# Side-chain replacements in a minibinder against an HU family protein

The starting design is a 64-residue minibinder that lays two helices and their connecting loop against an HU family DNA-binding protein from unclassified Lentimicrobium. All structures and binding effects described here come from computation, not from experiment.

Target sequence: MIKYKVIPLADKISSAVVKYQYYPRICDREKINLLELSRLISRQCSFTTADVYGVLEAFVGNIPSLLLENKSIELGDLGIFSLHAKAKGSPEKQQVTKNNITELKIAFRPSKRLKQSLVGAKFQKVKS

Starting binder sequence: SIEQEIRELKGKIAFNRRMTARLNAQPAGETFVGRGLRSIAQFLVRTYEAALRDARRRLRRQNS

Computed backbone of the complex, before any changes:
């Protein structure tokens, strides 16, 4: 079950009026590290935890260098890793240089199948 | 050395190809998790094959 708590947030409708409304926020997430994930996968497949961990560690280790080589990383049912740039504009086309790029962000685009796996999610409200 | 790099890349390619083949041969390979693991292994094969091609080109330049 996905746990959520109720939080108040200011909801500014105009410059003169600030209202508080109440929103759900997902909370109490349990963290699973790479080794724990590898154990889970190992129980579902005919591979040792060490073999699974080796594959996953190699995958994680390759992400930064490949993205910096101007590559997208497409992983079937998982999705796509790519770089996105935050940038500032210039008034003329020829004025645009690499210096217009202010930040690089790693973006992950989940596959359609991965997103569809969230259908039917069950929720549990926790006390705030 | 470049030669050691080539040997290591060949081993990584072989390992991930075996993992892909074993996932193809079992029912667990068609679960969401199994497909995910296979996608990662196949991605690593492609990545290491590209690196192997590059290393072979570098070795030829070193020896010319």
């Amino acid at each position: 079950m996905i746990k959520y708590k109720v939080i108040p947030l200011a909801d500014k409708i105009s410059s003169a009026v600030v209202k508080y409304q109440y929103y759900p926020r997902i909370c109490d997430r349990e963290k699973i590290n790479l080794l724990e994930l590898s154990r889970l996968i190992s129980r579902q497949c005919s591979f040792t935890t060490a073999d699974v961990y080796g594959v996953l560690e190699a995958f994680v280790g390759n992400i930064p260098s490949l993205l910096l080589e101007n590559k997208s990383i497409e992983l079937g049912d998982l999705g796509i890793f790519s770089l996105h740039a935050k940038a500032k504009g210039s008034p003329e086309k020829q004025q645009v240089t690499k210096n217009n790029i202010t930040e690089l962000k790693i973006a992950f685009r989940p596959s359609k199948r991965l997103k569809q796996s969230l259908v039917g999610a069950k929720f549990q409200k926790v006390k705030s | 050395s470049i030669e050691q790099e080539i040997r290591e890349l060949k081993g990584k390619i072989a390992f991930n190809r075996r993992m892909t083949a074993r996932l193809n041969a079992q029912p667990a390979g068609e679960t969401f998790v199994g497909r995910g693991l296979r996608s990662i292994a196949q991605f690593l094969v492609r990545t290491y094959e590209a690196a192997l091609r590059d290393a072979r080109r570098r070795l030829r330049r070193q020896n010319s």

Binder helix 1 rests on target F47, D51 and V55, and the binder loop meets target C45 and S46. Helix 2 covers a largely hydrophobic surface that includes target V55, F59, L66 and L75, and also reaches target D77 and R113. Each step modifies the parent sequence, meaning the best design so far.

## L37F, A50S and D54R

Binder L37 packs against target F47, while A50 and D54 make no steady contact. Together the replacements leave a stronger predicted binder, which becomes the parent sequence.

F37 reaches target I41, F47, V52, V55 and L56. S50 stays free, and R54 lies near the like-charged target K71. Fuller hydrophobic packing by the ring is the likeliest cause, though this step does not isolate it.

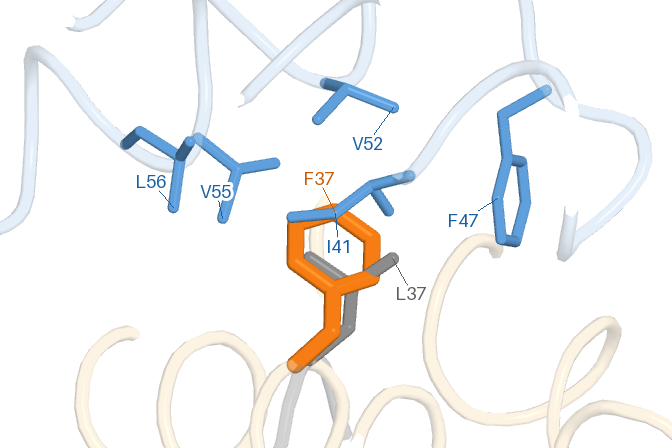
L37F among target I41, F47, V52, V55 and L56, with the old side chain gray, the new one orange and target residues blue. Throughout, dashed lines are the polar contacts of just the one model drawn; the discussion ignores those that don't recur across predictions.

## R35K and F43Q

Binder R35 forms a salt bridge with target D77, close to target R113, and F43 lies on target F59, L66, I73 and L75. The pair is flagged for a large predicted affinity loss.

No reliable pose emerges. Lysine keeps the charge, so polar glutamine on a hydrophobic patch is the stronger suspect.

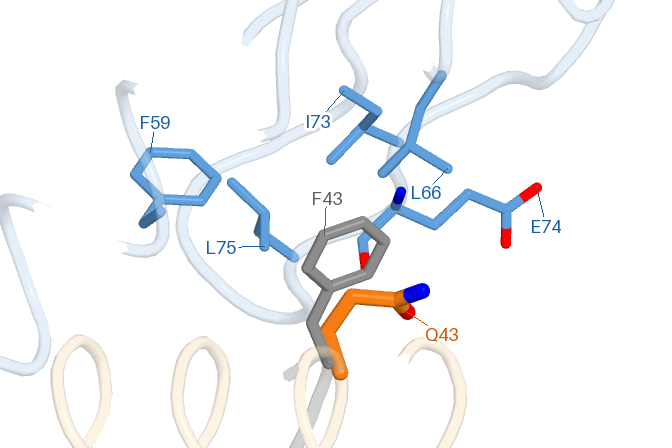
F43Q overlaid on the parent's pose, with target F59, L66, I73 and L75.

## R22Q, F43R and L44F

Binder R22 hydrogen-bonds to the target S46 backbone and rests on target F47. F43 covers the patch around target F59, and L44 touches target V55 and A58. The variant is expected to lose much of the parent's affinity.

Its placement is uncertain. A buried charge at 43, crowding at 44 or loss of the R22 bond could each contribute.

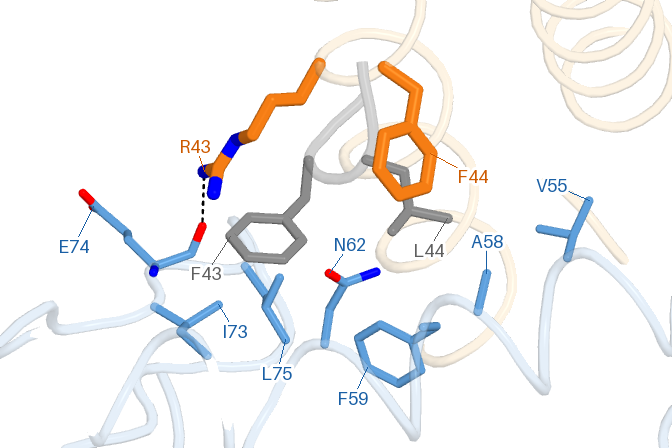
F43R and L44F near target V55, A58, F59 and L75.

## N16S

Binder N16, in helix 1, only grazes target V55. Predicted affinity after N16S stands far below that of the parent sequence.

S16 has no steady contact. Elsewhere, binder A28 leaves target C45, while binder T31 and V33 engage target Q44 and I41, respectively. These small shifts do not explain so large a drop.

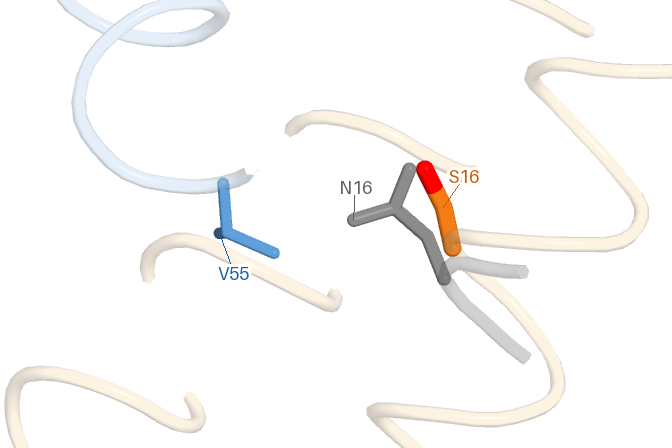
N16S beside target V55.

## F32L

Binder F32, in helix 2, packs against target D77, R113 and L114. F32L is predicted to render the binder less potent at binding.

L32 retains only target R113, suggesting that leucine spans this site less well than the ring.

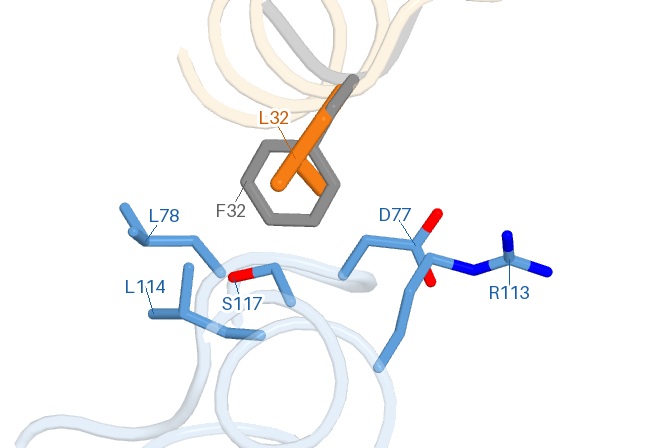
F32L with target D77, R113 and L114.

## M19D and S39K

Binder M19 sits on target F47, D51 and V55, and S39 on target L75. These replacements leave a far weaker binder in the model.

The variant finds no dependable pose. Both add charge against hydrophobic surface, and D19 may also repel target D51.

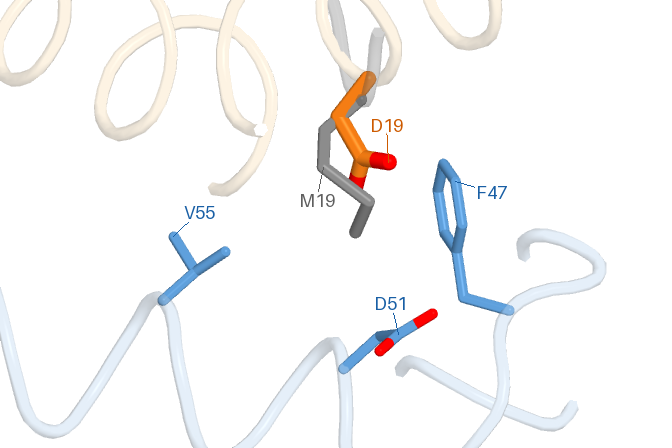
M19D overlaid on the parent's pose, with target F47, D51 and V55.

## G36I and F43A

Binder G36 scarcely reaches target L78, whereas F43 contacts target F59, L66, I73 and L75. The pair is flagged for a predicted affinity gain and is carried forward.

I36 packs against target D77 and L78, A43 just brushes target L75, and binder I40 gains contact with that leucine. The new packing may offset the missing ring. Position 43 evidently need not be large, so any harm from glutamine or arginine there more likely reflects polarity.

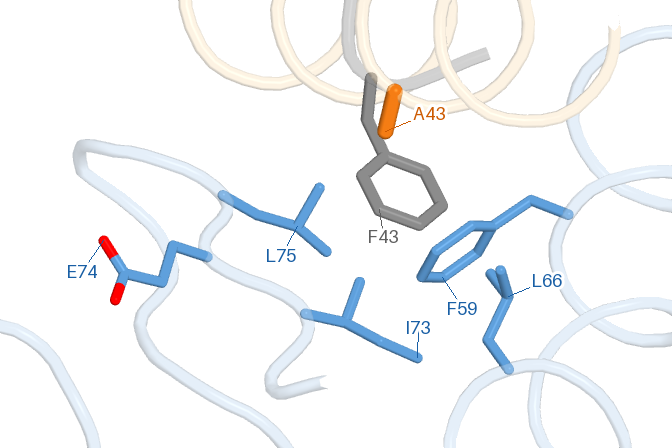
F43A with target F59, L66, I73 and L75.

## L23W and F32Y

Binder L23 touches target F47, and F32 touches target D77, R113 and L114. The variant is expected to lose affinity by a wide margin.

W23 adds target C45. Y32 hydrogen-bonds to the target D77 backbone but gives up L114. Binder F15, I36 and F37 also lose contacts, including that of F37 with target F47, so the added bulk may displace neighbouring packing.

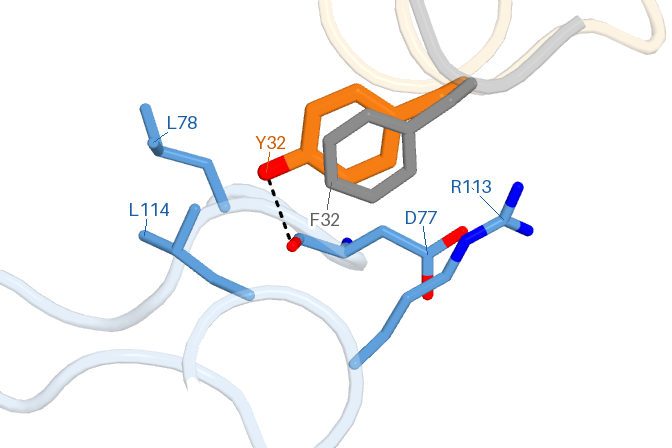
F32Y with target D77, L78, R113 and L114.

## I36G

Binder I36 lies against target D77 and L78. With glycine restored, computed affinity stands below that of the parent sequence.

G36 hardly touches target L78, and binder I40 loses target L75. This reversal isolates a contribution from isoleucine, probably through packing, helix stability or both.

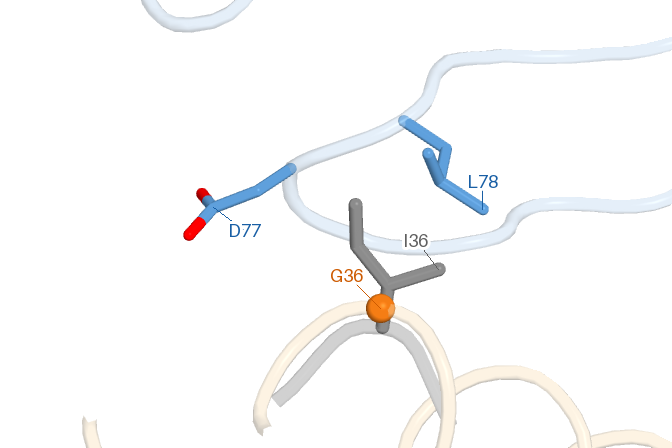
I36G beside target D77 and L78.

## A28F and R35Y

Binder A28, in the loop, touches target C45, and R35 pairs with target D77. The replacements are predicted to render the binder far less potent.

F28 spreads over target I41, Q44 and C45, but Y35 only skims target R113, and binder I36 loses target D77. Losing the salt bridge may outweigh the extra loop packing.

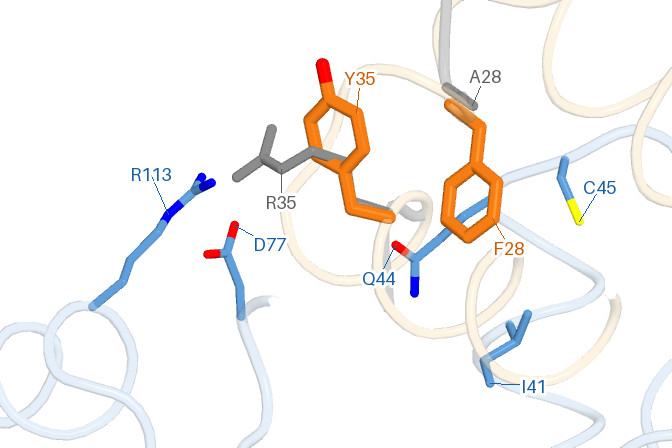
A28F and R35Y with target I41, Q44, C45, D77 and R113.

## F32L and T47E

Binder F32 contacts target D77, R113 and L114, and T47 contacts target L66. The two replacements leave a weaker predicted binder.

L32 misses target L114. E47 keeps target L66 and forms a salt bridge with target K71, but approaches target E69, whose like charge may cancel the benefit.

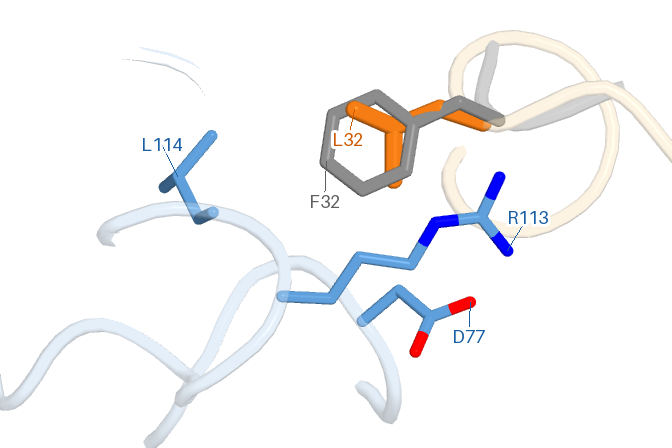
F32L against target D77, R113 and L114.

## F37L and S39D

Binder F37 packs on target F47, V52, V55 and L56, and S39 on target L75. The flag on this pair is a large predicted affinity loss.

L37 holds only target V55, D39 barely meets target L75 and G76, and binder R22 loses its bond to target S46. An underfilled site and a charge beside leucine are both plausible causes.

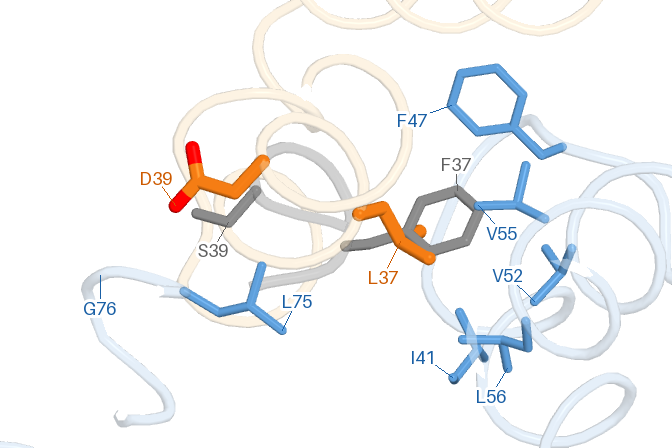
F37L and S39D with target F47, V52, V55, L56 and L75.

## A28R, V33T and F37V

Binder A28 touches target C45, V33 grazes target I41 and Q44, and F37 occupies the site between target F47 and L56. The variant is expected to lose affinity heavily.

R28 makes no steady contact, T33 hydrogen-bonds to target Q44, and V37 reaches only target I41. Binder R22 and Q26 both release target S46. The new bond apparently cannot compensate.

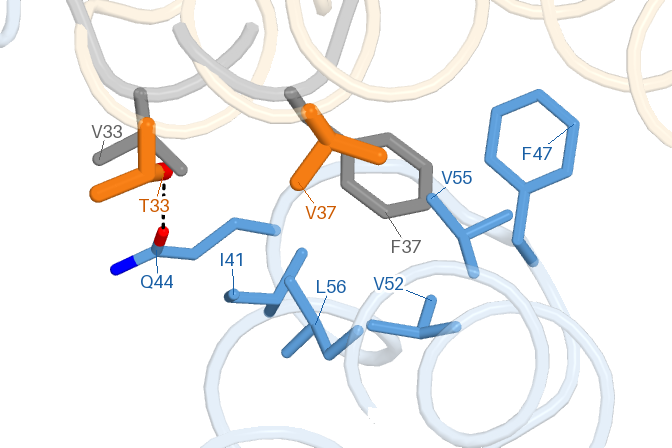
F37V and V33T with target I41, Q44, F47, V52, V55 and L56.

## A41L

Binder A41, in helix 2, makes only glancing contact with target V55. Modelled affinity after A41L stands above that of the parent sequence, and the replacement is kept.

L41 packs on target V55, although binder F15 loses that residue and binder I40 loses target L75. The longer nonpolar side chain probably fills space that alanine leaves open.

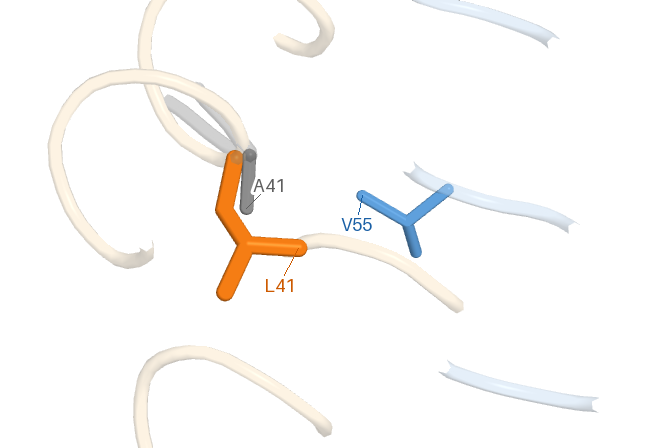
A41L beside target V55.

## A28E and I40V

Binder A28 rests on target C45, and I40 on target F59. The pair is predicted to render the binder less potent.

E28 touches target Q44 and C45, and V40 still meets target F59, but binder Q26 loses its bond to the target S46 side chain. A disturbed loop or thinner packing at 40 could be responsible.

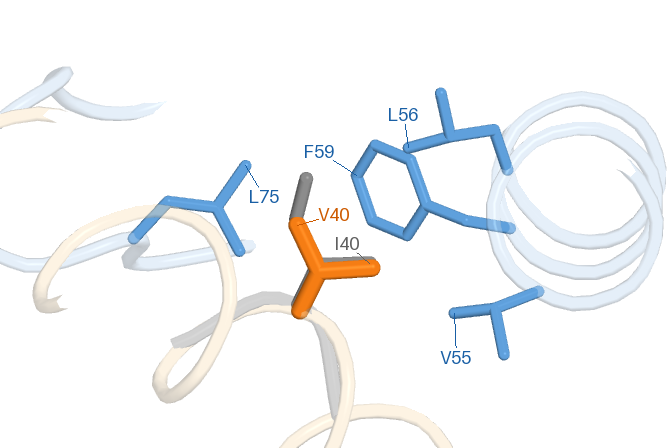
I40V with target V55, L56, F59 and L75.

## L23A, F37V and R54K

Binder L23 and F37 share target F47, with F37 extending to target V52, V55 and L56. Binder R54 sits near target K71. These replacements leave a much weaker binder in the model.

A23 and V37 touch only target F47, K54 remains near the like charge, and the binder loop loses contacts with target C45 and S46. Reduced hydrophobic volume is the likely cost.

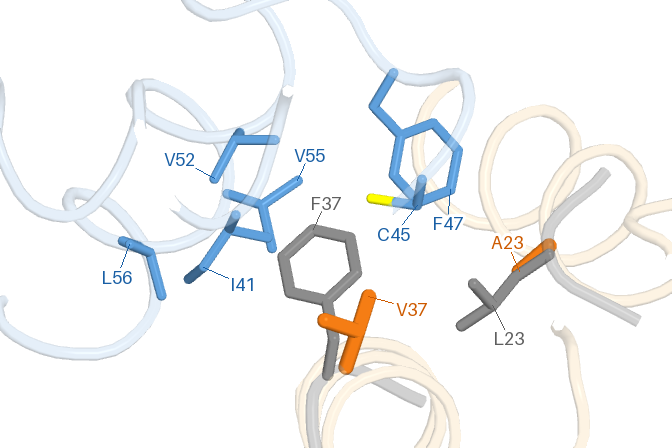
F37V and L23A with target F47, V52, V55 and L56.

## R35I and I40A

Binder R35 bridges to target D77, and I40 packs against target F59. The pair is flagged for a steep predicted fall in affinity.

I35 touches target D77 and R113 without a salt bridge, and A40 still meets target F59. Binder F32 loses target D77 and R113, and I36 loses D77, suggesting that the arginine helps hold this region in place.

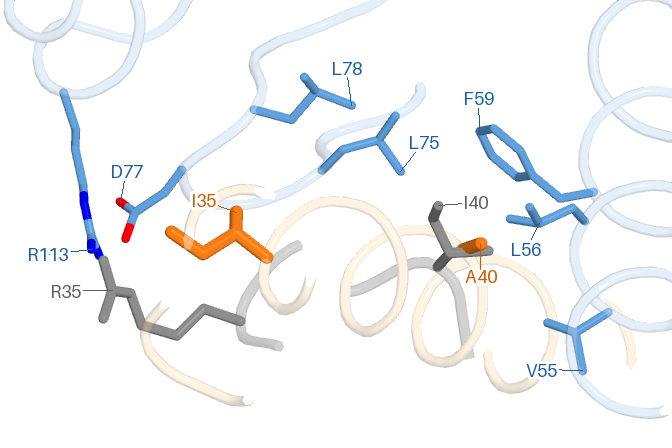
I40A and R35I with target F59, L75, D77 and R113.

## K10R and F32L

Binder K10, in helix 1, has no steady contact, and F32 packs on target D77, R113 and L114. The variant is expected to keep roughly the affinity of the parent sequence, which is retained.

R10 stays off the target, and L32 again misses target L114. The contacts do not explain why this variant holds level, but the cost of leucine may depend on the surrounding sequence.

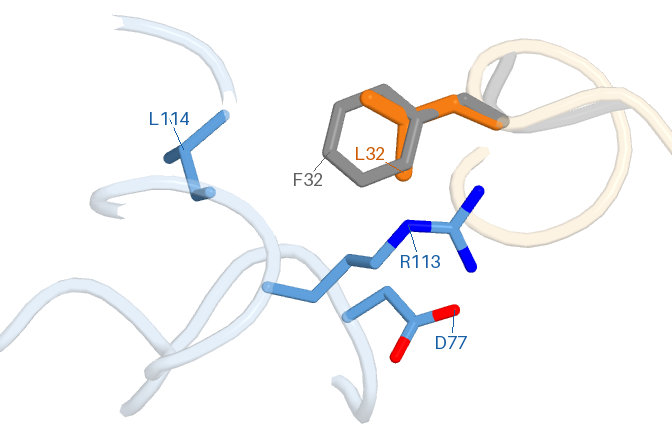
F32L alongside target D77, R113 and L114.

## I36Q and I40Y

Binder I36 packs on target D77 and L78, and I40 on target F59. Predicted affinity after these replacements stands far below that of the parent sequence.

No convincing pose is found. Glutamine may suit target L78 poorly, and tyrosine may be too large beside target F59.

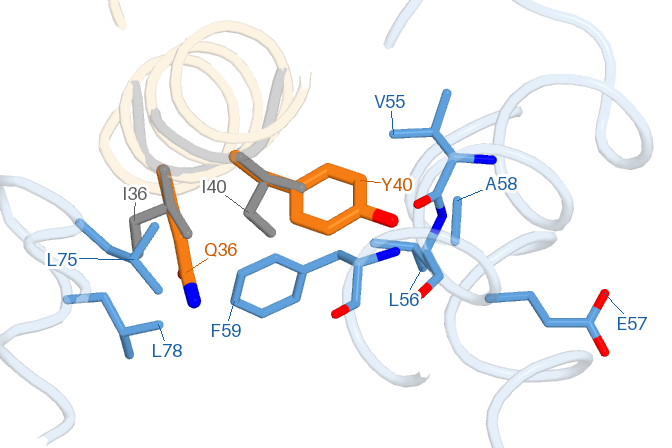
I40Y and I36Q overlaid on the parent's pose, with target F59, L75 and L78.

## The final design and what the predictions favor

The best design carries G36I, L37F, A41L, F43A, A50S and D54R. It is predicted to bind far better than the starting design, with a confidently modelled interface.

Final binder sequence: SIEQEIRELKGKIAFNRRMTARLNAQPAGETFVGRIFRSILQALVRTYESALRRARRRLRRQNS

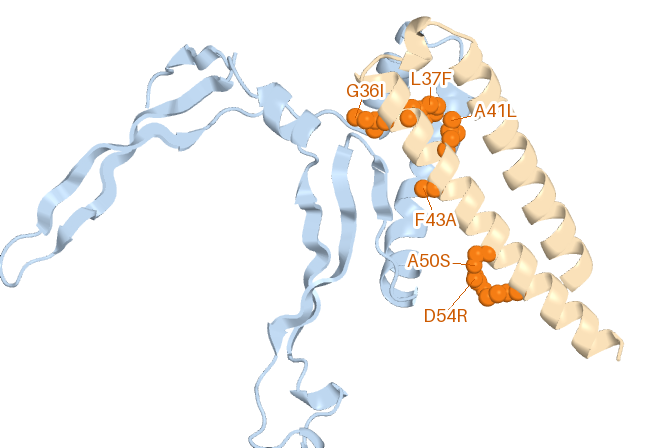
The final complex, with the target pale blue, the binder pale orange and side chains that differ from the start as orange spheres.

The predictions favor a closely fitted nonpolar face on binder helix 2. Phenylalanine at 37 covers target F47, V52, V55 and L56, isoleucine at 36 meets target L78, and leucine at 41 meets target V55. The latter two are supported by single replacements. Binder I40 and L44 continue this face over target F59 and A58, phenylalanine is the safest choice at 32, and alanine can suffice at 43.

Binder M19 and L23 cover target F47 from helix 1. The favored polar contacts run from binder R22 and Q26 to target S46, and from binder R35 to target D77. Binder N16 is worth keeping despite its slight contact.

The predictions disfavor charge at binder positions 19, 39 and 43, smaller side chains at 37 and 40, and added bulk at 23, 28, 40 and 44, although these come from combined replacements. New hydrogen bonds or salt bridges do not rescue the variants that give up hydrophobic packing.